# Nanobody mutants against a YcfA family protein

The starting design is a nanobody (VHH) modelled with all three CDR loops against a YcfA family protein from Bryobacterales, possibly a single domain of it.

Target sequence: MAIQIKVRDLVTFLTGHGWQLKNTEGGHHHYVHPAKPGKVTLVGERGDDIGGFLLNSILRQAGLTLKEFRAWLNR

Starting nanobody: QVQLQESGGGLVQPGGSLRLSCAASGSGGIINWMGWYRQAPGKQREQVATITLFDIAFYADSVKGRFTISRDNAKNTVYLQMNSLKPEDTAVYYCNAQYYGENFDFDDSWGQGTQVTVSS

Structure prediction before any mutation:
Amino acid sequence: MAIQIKVRDLVTFLTGHGWQLKNTEGGHHHYVHPAKPGKVTLVGERGDDIGGFLLNSILRQAGLTLKEFRAWLNR
Amino acid sequence: QVQLQESGGGLVQPGGSLRLSCAASGSGGIINWMGWYRQAPGKQREQVATITLFDIAFYADSVKGRFTISRDNAKNTVYLQMNSLKPEDTAVYYCNAQYYGENFDFDDSWGQGTQVTVSS
């Protein structure tokens, strides 16, 4: 089953897990974590939908799982 | 717009304790991140402790083990329990709340600051 969610919900989930927006460049929104190396980059606007491979890829980069995200969405 | 009201600062002897409170009021959407920053004379403002919607806390190395941040969602209030205070903790402490707008713009609010002075 393909899940389609709003980018704003993904942002809330990431920031709840400690990812903080560092900067935005040309529609690319770069997040960093105080205790983790690297960046997570979101593209698009908060009202956009995201799903599929891209959603899972972003969650994996953040060290999070689609299962955790779905559980939070259904809370 | 969200307003932040700090309280709990004051003068305390080394080794003492203080508890800071920061109450958020008004309308500003979901607060993604709240925390405390401090600024001593002649120094840049630095992060002390922050807490997320999911109660995940981050601390400056200089306060780990001595300070504890917590929050009460029902009251839109964040607390900083400051134990084992040292003269180097002397600073104005600022509450900060962060929100995301529709276009990924950060909006944040800052309190007016509360003075913490640790002196014998």
């Amino acid at each position: 089953m393909a899940i389609q969610i709003k980018v704003r919900d993904l942002v809330t989930f990431l920031t709840g897990h400690g990812w903080q927006l560092k900067n935005t460049e040309g529609g690319h929104h770069h997040y960093v974590h105080p205790a983790k190396p690297g960046k997570v980059t979101l593209v698009g606007e908060r009202g956009d939908d995201i799903g599929g491979f891209l959603l899972n890829s972003i969650l994996r980069q953040a060290g999070l799982t689609l299962k955790e995200f779905r559980a939070w969405l259904n809370r | 717009q969200v307003q932040l009201q700090e309280s709990g600062g004051g003068l305390v002897q080394p080794g003492g304790s203080l508890r800071l409170s920061c109450a958020a009021s008004g309308s500003g959407g979901i607060i993604n991140w709240m925390g405390w920053y401090r600024q001593a004379p002649g120094k840049q403002r630095e992060q002390v402790a922050t807490i997320t919607l999911f109660d995940i806390a981050f601390y400056a190395d200089s306060v780990k083990g001595r300070f504890t941040i917590s929050r009460d969602n029902a009251k839109n209030t964040v607390y900083l329990q400051m134990n084992s205070l040292k003269p180097e903790d002397t600073a104005v402490y600022y509450c900060n709340a962060q929100y995301y707008g529709e276009n990924f713009d950060f909006d944040d609010s800052w309190g007016q600051g509360t003075q913490v002075t640790v002196s014998s």

Residues are numbered sequentially along each chain, not by an antibody scheme. All structures are computed, and every effect on binding reflects a calculated interface score rather than a measurement.

In CDR1, Asn32 hydrogen-bonds to target Thr15, and Trp33 lies against target Gly18 and Gln20. CDR2 covers the end of a target helix: Thr52 bonds to the Gly16 backbone, and Phe54 contacts Phe13, Gly16, His17 and Trp72. In CDR3, Tyr100, Phe104 and Phe106 spread over target Val11, Leu21, His29 and their neighbours, while Glu102 forms a salt bridge with target Arg8. Each mutant is built on and compared with the working design, the best so far.

## 1. Mutations in CDR3

Gly101Leu/Glu102Gln/Asn103His/Phe104Val leaves predicted binding about the same. Neutral Gln102 gives up the salt bridge with target Arg8, and the smaller Val104 no longer covers target Val7 or Arg46. New hydrogen bonds, including His103 to target Glu45 and the Val104 backbone to target Tyr31, may compensate. The starting design stays.

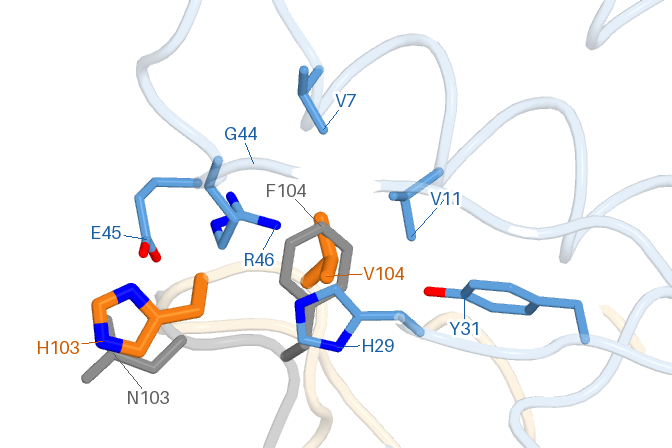
Phe104Val and Asn103His near target His29, Tyr31 and Glu45, with old side chains gray, new ones orange and target residues blue. Only one of the repeated predictions is pictured each time, with dashes for its possible hydrogen bonds; the text counts only contacts that most of the models share.

## 2. Mutations in CDR2 and CDR3

Thr52Val/Phe54Leu/Phe104Ile is far inferior by the score, and no reliable complex emerges. Valine lacks the hydroxyl with which Thr52 can bond to the target Gly16 backbone, and two broad rings become aliphatic side chains. Any of these changes could be responsible.

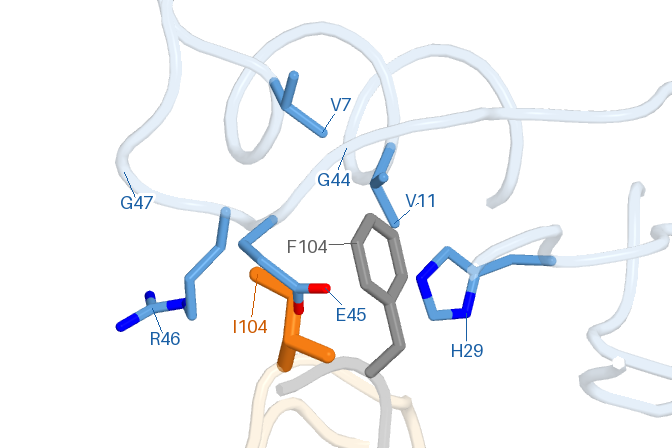
Phe104Ile beside target Val7, Val11, His29 and Arg46.

## 3. Mutations across the three loops

With Trp33Asp/Phe54Tyr/Gln98Ala/Tyr100Trp, the modelled interface deteriorates sharply. The placement of the nanobody becomes uncertain, so new contacts cannot be read. Asp33 removes a ring from target Gly18 and Gln20, Ala98 cannot keep the side-chain bond to Gln20, and larger rings at 54 and 100 may fit poorly.

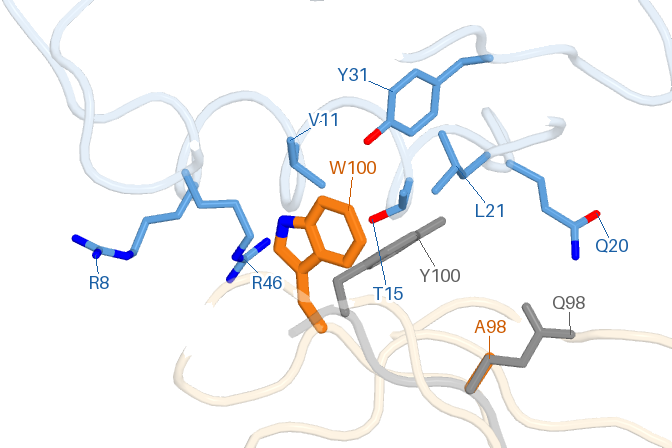
Tyr100Trp and Gln98Ala, laid onto the earlier design's pose, near target Thr15, Gln20 and Leu21.

## 4. Mutations across the three loops

Asn32Ser/Phe54Thr/Tyr100Arg/Asn103Lys brings a large predicted loss, without a dependable docking position. Thr54 has little surface to offer target Phe13 and Trp72. Arg100 and Lys103 also add positive charge near target Arg8 and Arg46, which may repel them.

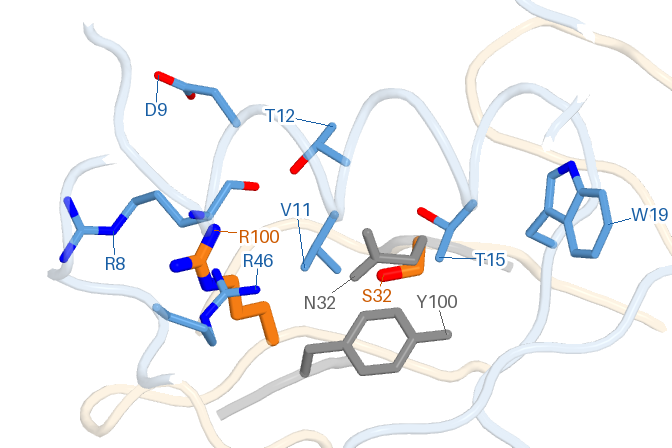
Tyr100Arg and Asn32Ser, laid onto the earlier design's pose, near target Arg8, Thr15 and Arg46.

## 5. Mutations in CDR2

Predicted affinity falls steeply for Ile56Leu/Phe58Leu, and the binding mode is unresolved. In the working design, Ile56 rests on target His17, and Phe58 on target Gly18, His33 and Pro34. Both replacements remain hydrophobic, suggesting that shape matters along this edge.

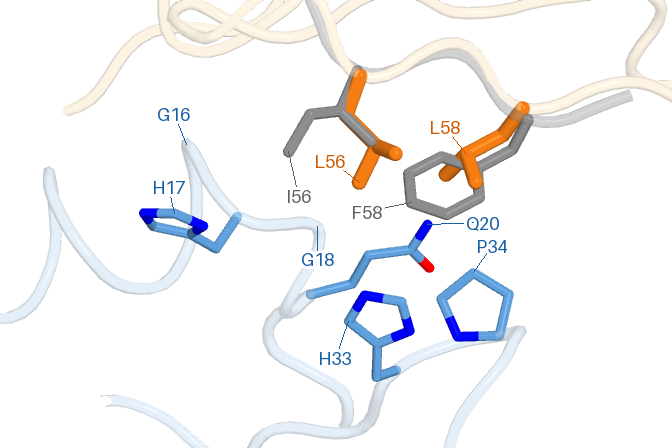
Phe58Leu and Ile56Leu near target His17, Gly18, His33 and Pro34.

## 6. Mutations across the three loops

For Asn32His/Phe54Trp/Ile56Tyr/Glu102Leu, predicted binding is weaker. His32 retains the bond to target Thr15, and Trp54 meets the same residues as Phe54. However, the nanobody shifts, Tyr56 leaves target His17, Trp33 leaves target Gly18, and Leu102 cannot pair with target Arg8. The bulkier CDR2 rings may contribute to the displacement.

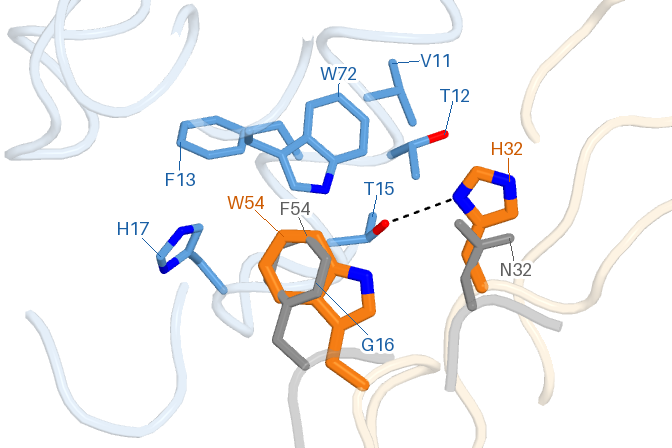
Phe54Trp and Asn32His beside target Phe13, Thr15, His17 and Trp72.

## 7. Mutations in CDR1 and CDR3

Trp33Val/Tyr100Glu/Phe104Tyr is roughly level by the score. Val33 makes no lasting contact, and Glu100 trades packing on target Val11, Thr15 and Leu21 for a salt bridge with target Arg46. Tyr104 adds hydrogen bonds to target Gly44 and Arg46. Polar gains plausibly balance lost packing, and the starting design is retained.

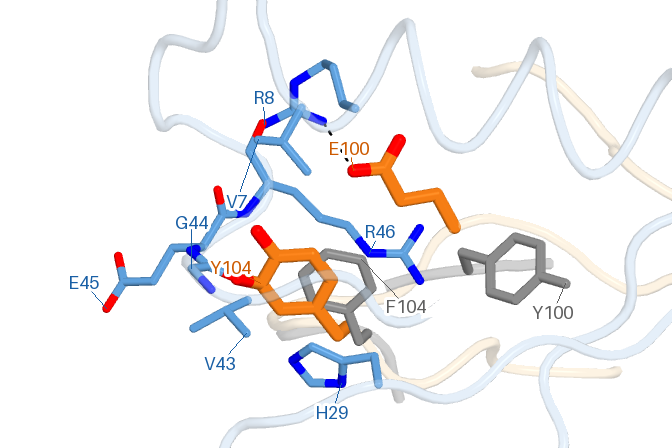
Phe104Tyr and Tyr100Glu near target Arg8, Gly44 and Arg46.

## 8. Mutations in CDR1 and CDR3

Asn32Ala/Trp33Ile/Gly101Asn/Phe106Leu makes predicted binding much weaker, leaving no trustworthy model of the complex. Ala32 cannot hydrogen-bond to target Thr15 through its side chain, and rings are removed from target Gln20 and Leu21. Replacing Gly101 may also restrict the backbone that bonds to target Arg46.

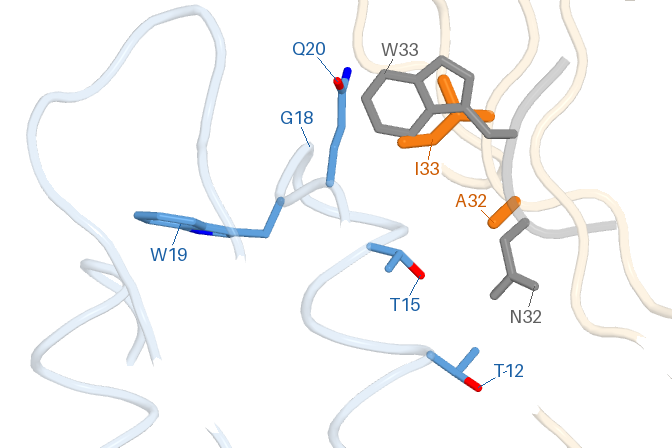
Trp33Ile and Asn32Ala near target Thr15, Gly18 and Gln20.

## 9. Mutations in CDR1 and CDR2

Trp33Phe/Ile56Leu gives a predicted gain. Phe33 keeps target Gln20 and exchanges Gly18 for Thr15, while Leu56 sits on target His17 as isoleucine did. The smaller ring may fit better against the helix, although neither mutation is tested alone. Both enter the working design.

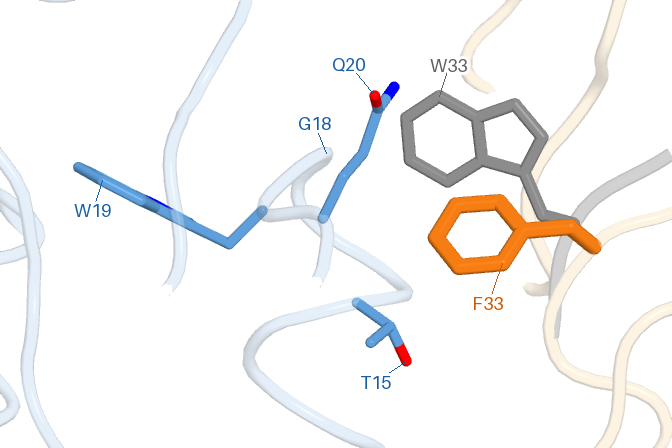
Trp33Phe beside target Thr15, Gly18 and Gln20.

## 10. Mutations across the three loops

The modelled interface deteriorates severely with Asn32His/Leu53Arg/Asp105Gly, and the nanobody has no well-defined position. Leu53 only grazed target Thr12 and Asp105 had no stable partner, so their old contacts explain little. Added bulk at 32 and 53, or a more flexible CDR3, could be involved.

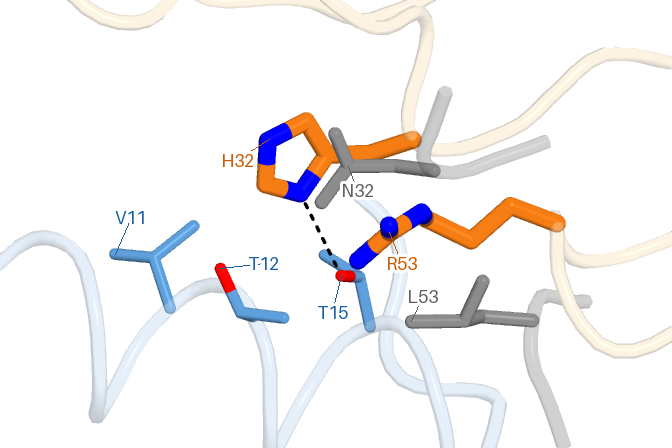
Asn32His and Leu53Arg near target Val11, Thr12 and Thr15.

## 11. Mutations in CDR2 and CDR3

Predicted affinity rises with Leu56Ile/Phe104Leu/Asp105Asn/Phe106Arg. Ile56 remains on target His17, Leu104 reaches target Val7 and Arg46 while leaving Val11, and Asn105 skims target Thr24 and His29. Arg106 gives up most of the phenylalanine's packing, but Tyr100 now covers target Thr15 and Tyr31.

Gly101 loses its bond to target Arg46, and Glu102 approaches the like-charged target Glu45, so the contacts do not clearly explain the gain. All four mutations are carried forward.

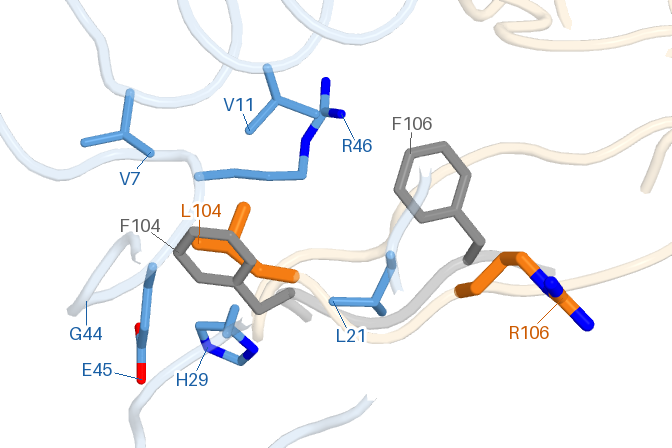
Phe104Leu and Phe106Arg near target Val7, Leu21, His29 and Arg46.

## 12. Mutations in CDR3

Leu104Phe/Asn105Asp produces essentially no change in predicted binding. Phe104 picks up target Val11 and Tyr31, and Glu102 pairs with target Arg8, while Tyr100 loses packing and Asp105 stays clear of the target. These reversions suggest that the preceding gain did not depend on Leu104 and Asn105, though both remain in the working design.

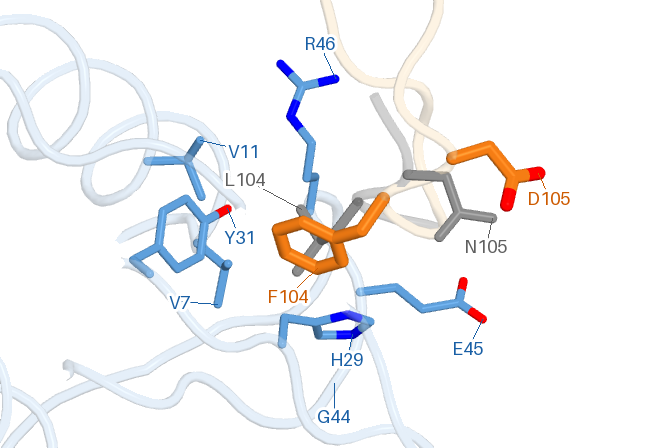
Leu104Phe and Asn105Asp with target Val11, His29, Tyr31 and Glu45.

## 13. Mutations in CDR1 and CDR2

Asn32His/Phe54Glu causes a heavy predicted loss. His32 keeps the bond to target Thr15 and adds packing on target Val11 and Thr12. Glu54 hydrogen-bonds to target Trp72 and pairs with target Arg75, but abandons Phe13 and His17. These polar links probably cannot replace a ring in an aromatic patch, although His32 may share the cost.

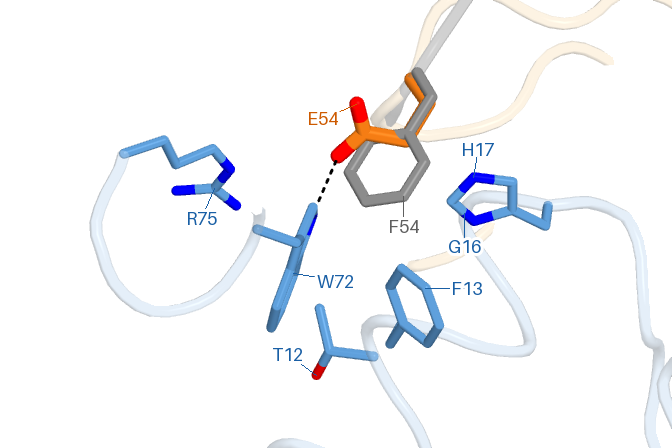
Phe54Glu among target Phe13, His17, Trp72 and Arg75.

## 14. Mutations in CDR2 and CDR3

Leu53Pro/Phe54Lys/Asn103Asp/Leu104Met scores as greatly inferior and yields no credible binding geometry. Lys54 again puts charge where a ring met target Phe13 and Trp72, and Pro53 constrains the adjacent backbone. Asp103 may also be unfavorable near target Glu45, while the effect of Met104 cannot be separated.

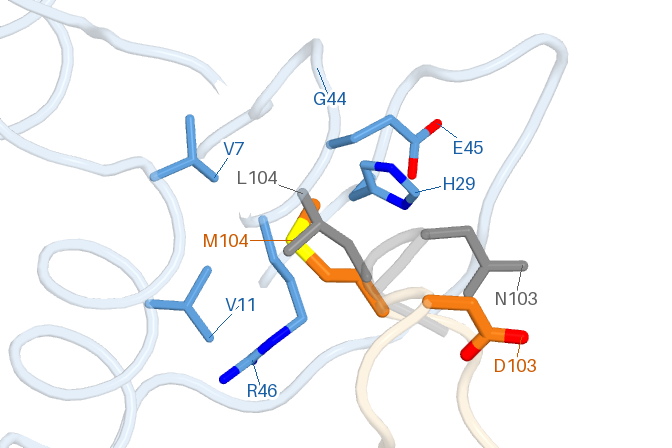
Leu104Met and Asn103Asp near target His29, Glu45 and Arg46.

## 15. Mutations in CDR3

With Tyr99Trp/Leu104His/Arg106Phe, the modelled interface improves. His104 lies against target His29, Tyr31 and Leu42 and hydrogen-bonds to Tyr31, the Gly44 backbone and, through its own backbone, Glu45. A small polar ring appears well suited to this partly polar site.

Phe106 covers target Val11, Thr15, Leu21 and Tyr31, while Tyr100 moves toward target Arg8 and Arg46. Trp99, like the tyrosine, has no persistent target contact. The individual contributions are unknown, and all three mutations join the working design.

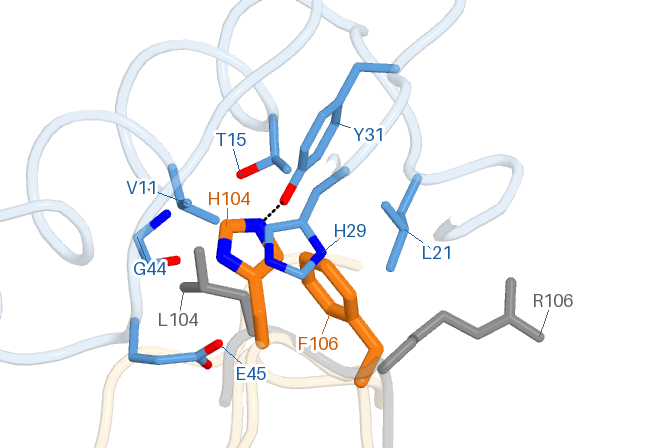
Leu104His and Arg106Phe with target Val11, Leu21, Tyr31 and Gly44.

## 16. Mutations in CDR1 and CDR3

Gly29His/Tyr100Pro/His104Phe lowers predicted affinity greatly. Pro100, lacking both a hydroxyl and a backbone NH, loses the hydrogen bonds to target Arg46 and most of the packing. Phe104 packs broadly but makes none of the histidine's bonds, and Phe106 leaves target Leu21. The binder's His29 stays off the target, so the CDR3 changes are the likelier cause.

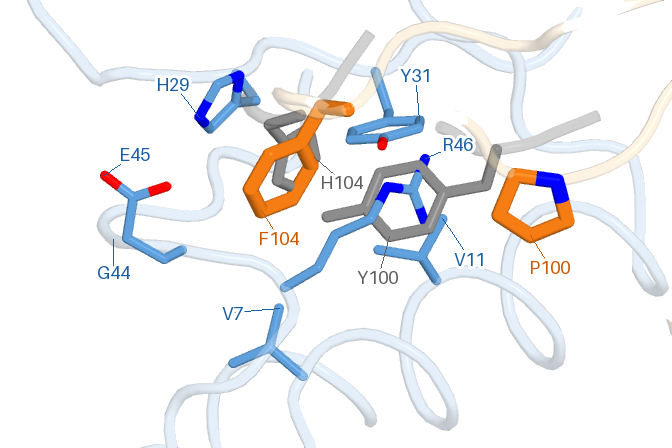
His104Phe and Tyr100Pro near target Val11, Tyr31, Gly44 and Arg46.

## 17. Mutations in CDR1 and CDR3

Predicted binding is far weaker for Phe33Ile/Tyr100Leu/His104Phe. Leu100 preserves packing on target Arg8, Val11 and Arg46, yet the hydrogen bonds at both 100 and 104 disappear. Ile33 only brushes target Thr15, and Phe106 loses target Leu21 and Tyr31. A new salt bridge from Glu102 to target Arg46 apparently cannot offset these losses.

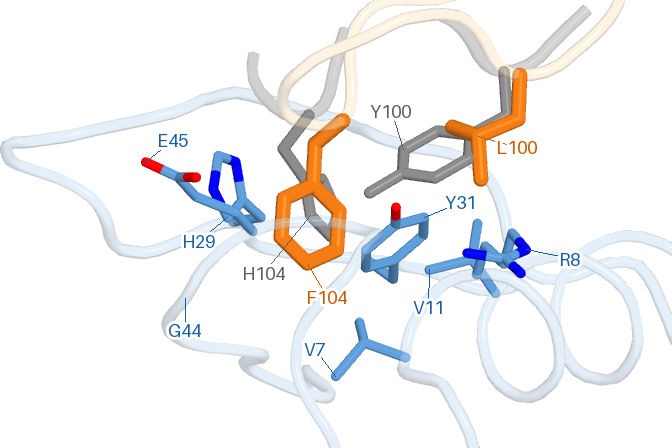
His104Phe and Tyr100Leu near target Arg8, Val11, Tyr31 and Gly44.

## 18. Mutations in CDR2 and CDR3

Phe54Leu/Ile56Leu/Tyr100Phe/Gly101Leu leads to a large predicted loss, with the docking left uncertain. Leu54 removes the ring facing target Phe13 and Trp72, and Phe100 lacks the hydroxyl that can bond to the target Arg46 backbone. Leucines at 56 and 101 were tolerated in other combinations, which makes the changes at 54 and 100 the stronger suspects.

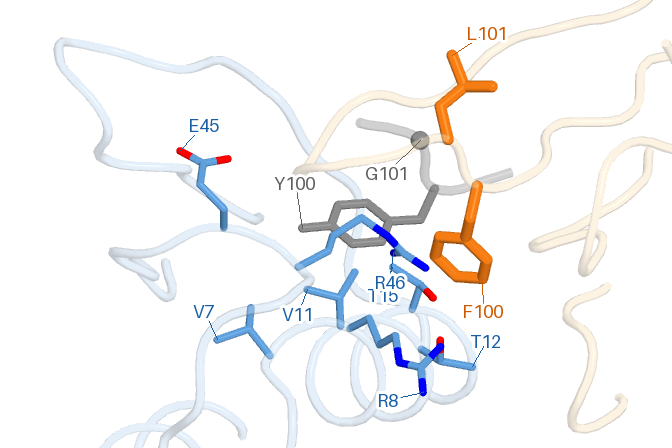
Tyr100Phe and Gly101Leu near target Arg8, Val11 and Arg46.

## Final design and target preferences

The best design is mutant 15, which is far superior to the start by the score and has a confidently modelled interface. Its net mutations are Trp33Phe/Tyr99Trp/Phe104His/Asp105Asn.

Final nanobody: QVQLQESGGGLVQPGGSLRLSCAASGSGGIINFMGWYRQAPGKQREQVATITLFDIAFYADSVKGRFTISRDNAKNTVYLQMNSLKPEDTAVYYCNAQWYGENHNFDDSWGQGTQVTVSS

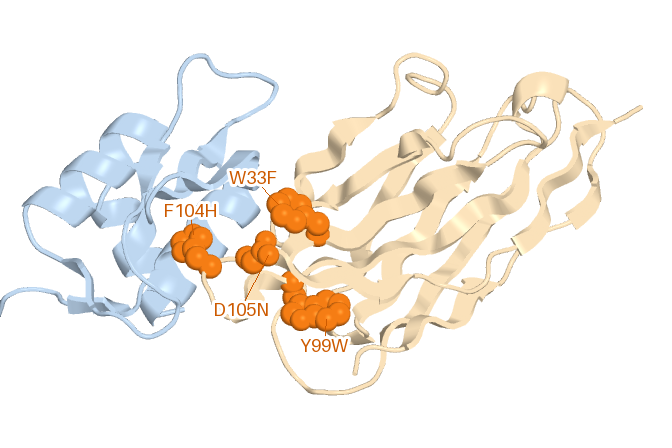
The final complex, with the target pale blue, the binder pale orange and side chains that differ from the start as orange spheres.

Because mutations came in groups, the preferences are inferences. The predictions favor Phe54 against target Phe13, Gly16, His17 and Trp72, since every mutant that replaces it fares worse, even with another aromatic. They also favor keeping the hydrogen bonds from Thr52 to target Gly16 and from Asn32 to target Thr15. Phe33 suits target Thr15 and Gln20, isoleucine or leucine at 56 suits target His17, and Phe58 covers target Gly18 and Pro34.

In CDR3, the predictions favor rings that combine packing with hydrogen bonding: Tyr100 beside target Arg8 and Arg46, and His104 beside target Tyr31, Gly44 and Glu45. Phe106 fills the surface around target Val11 and Leu21. Positions 104 and 106 accept other residues in some backgrounds, and the salt bridge from Glu102 appears dispensable. The changes to avoid, by these predictions, are charged or smaller side chains at 54, histidine at 32, and purely nonpolar replacements for the Tyr100 and His104 pair.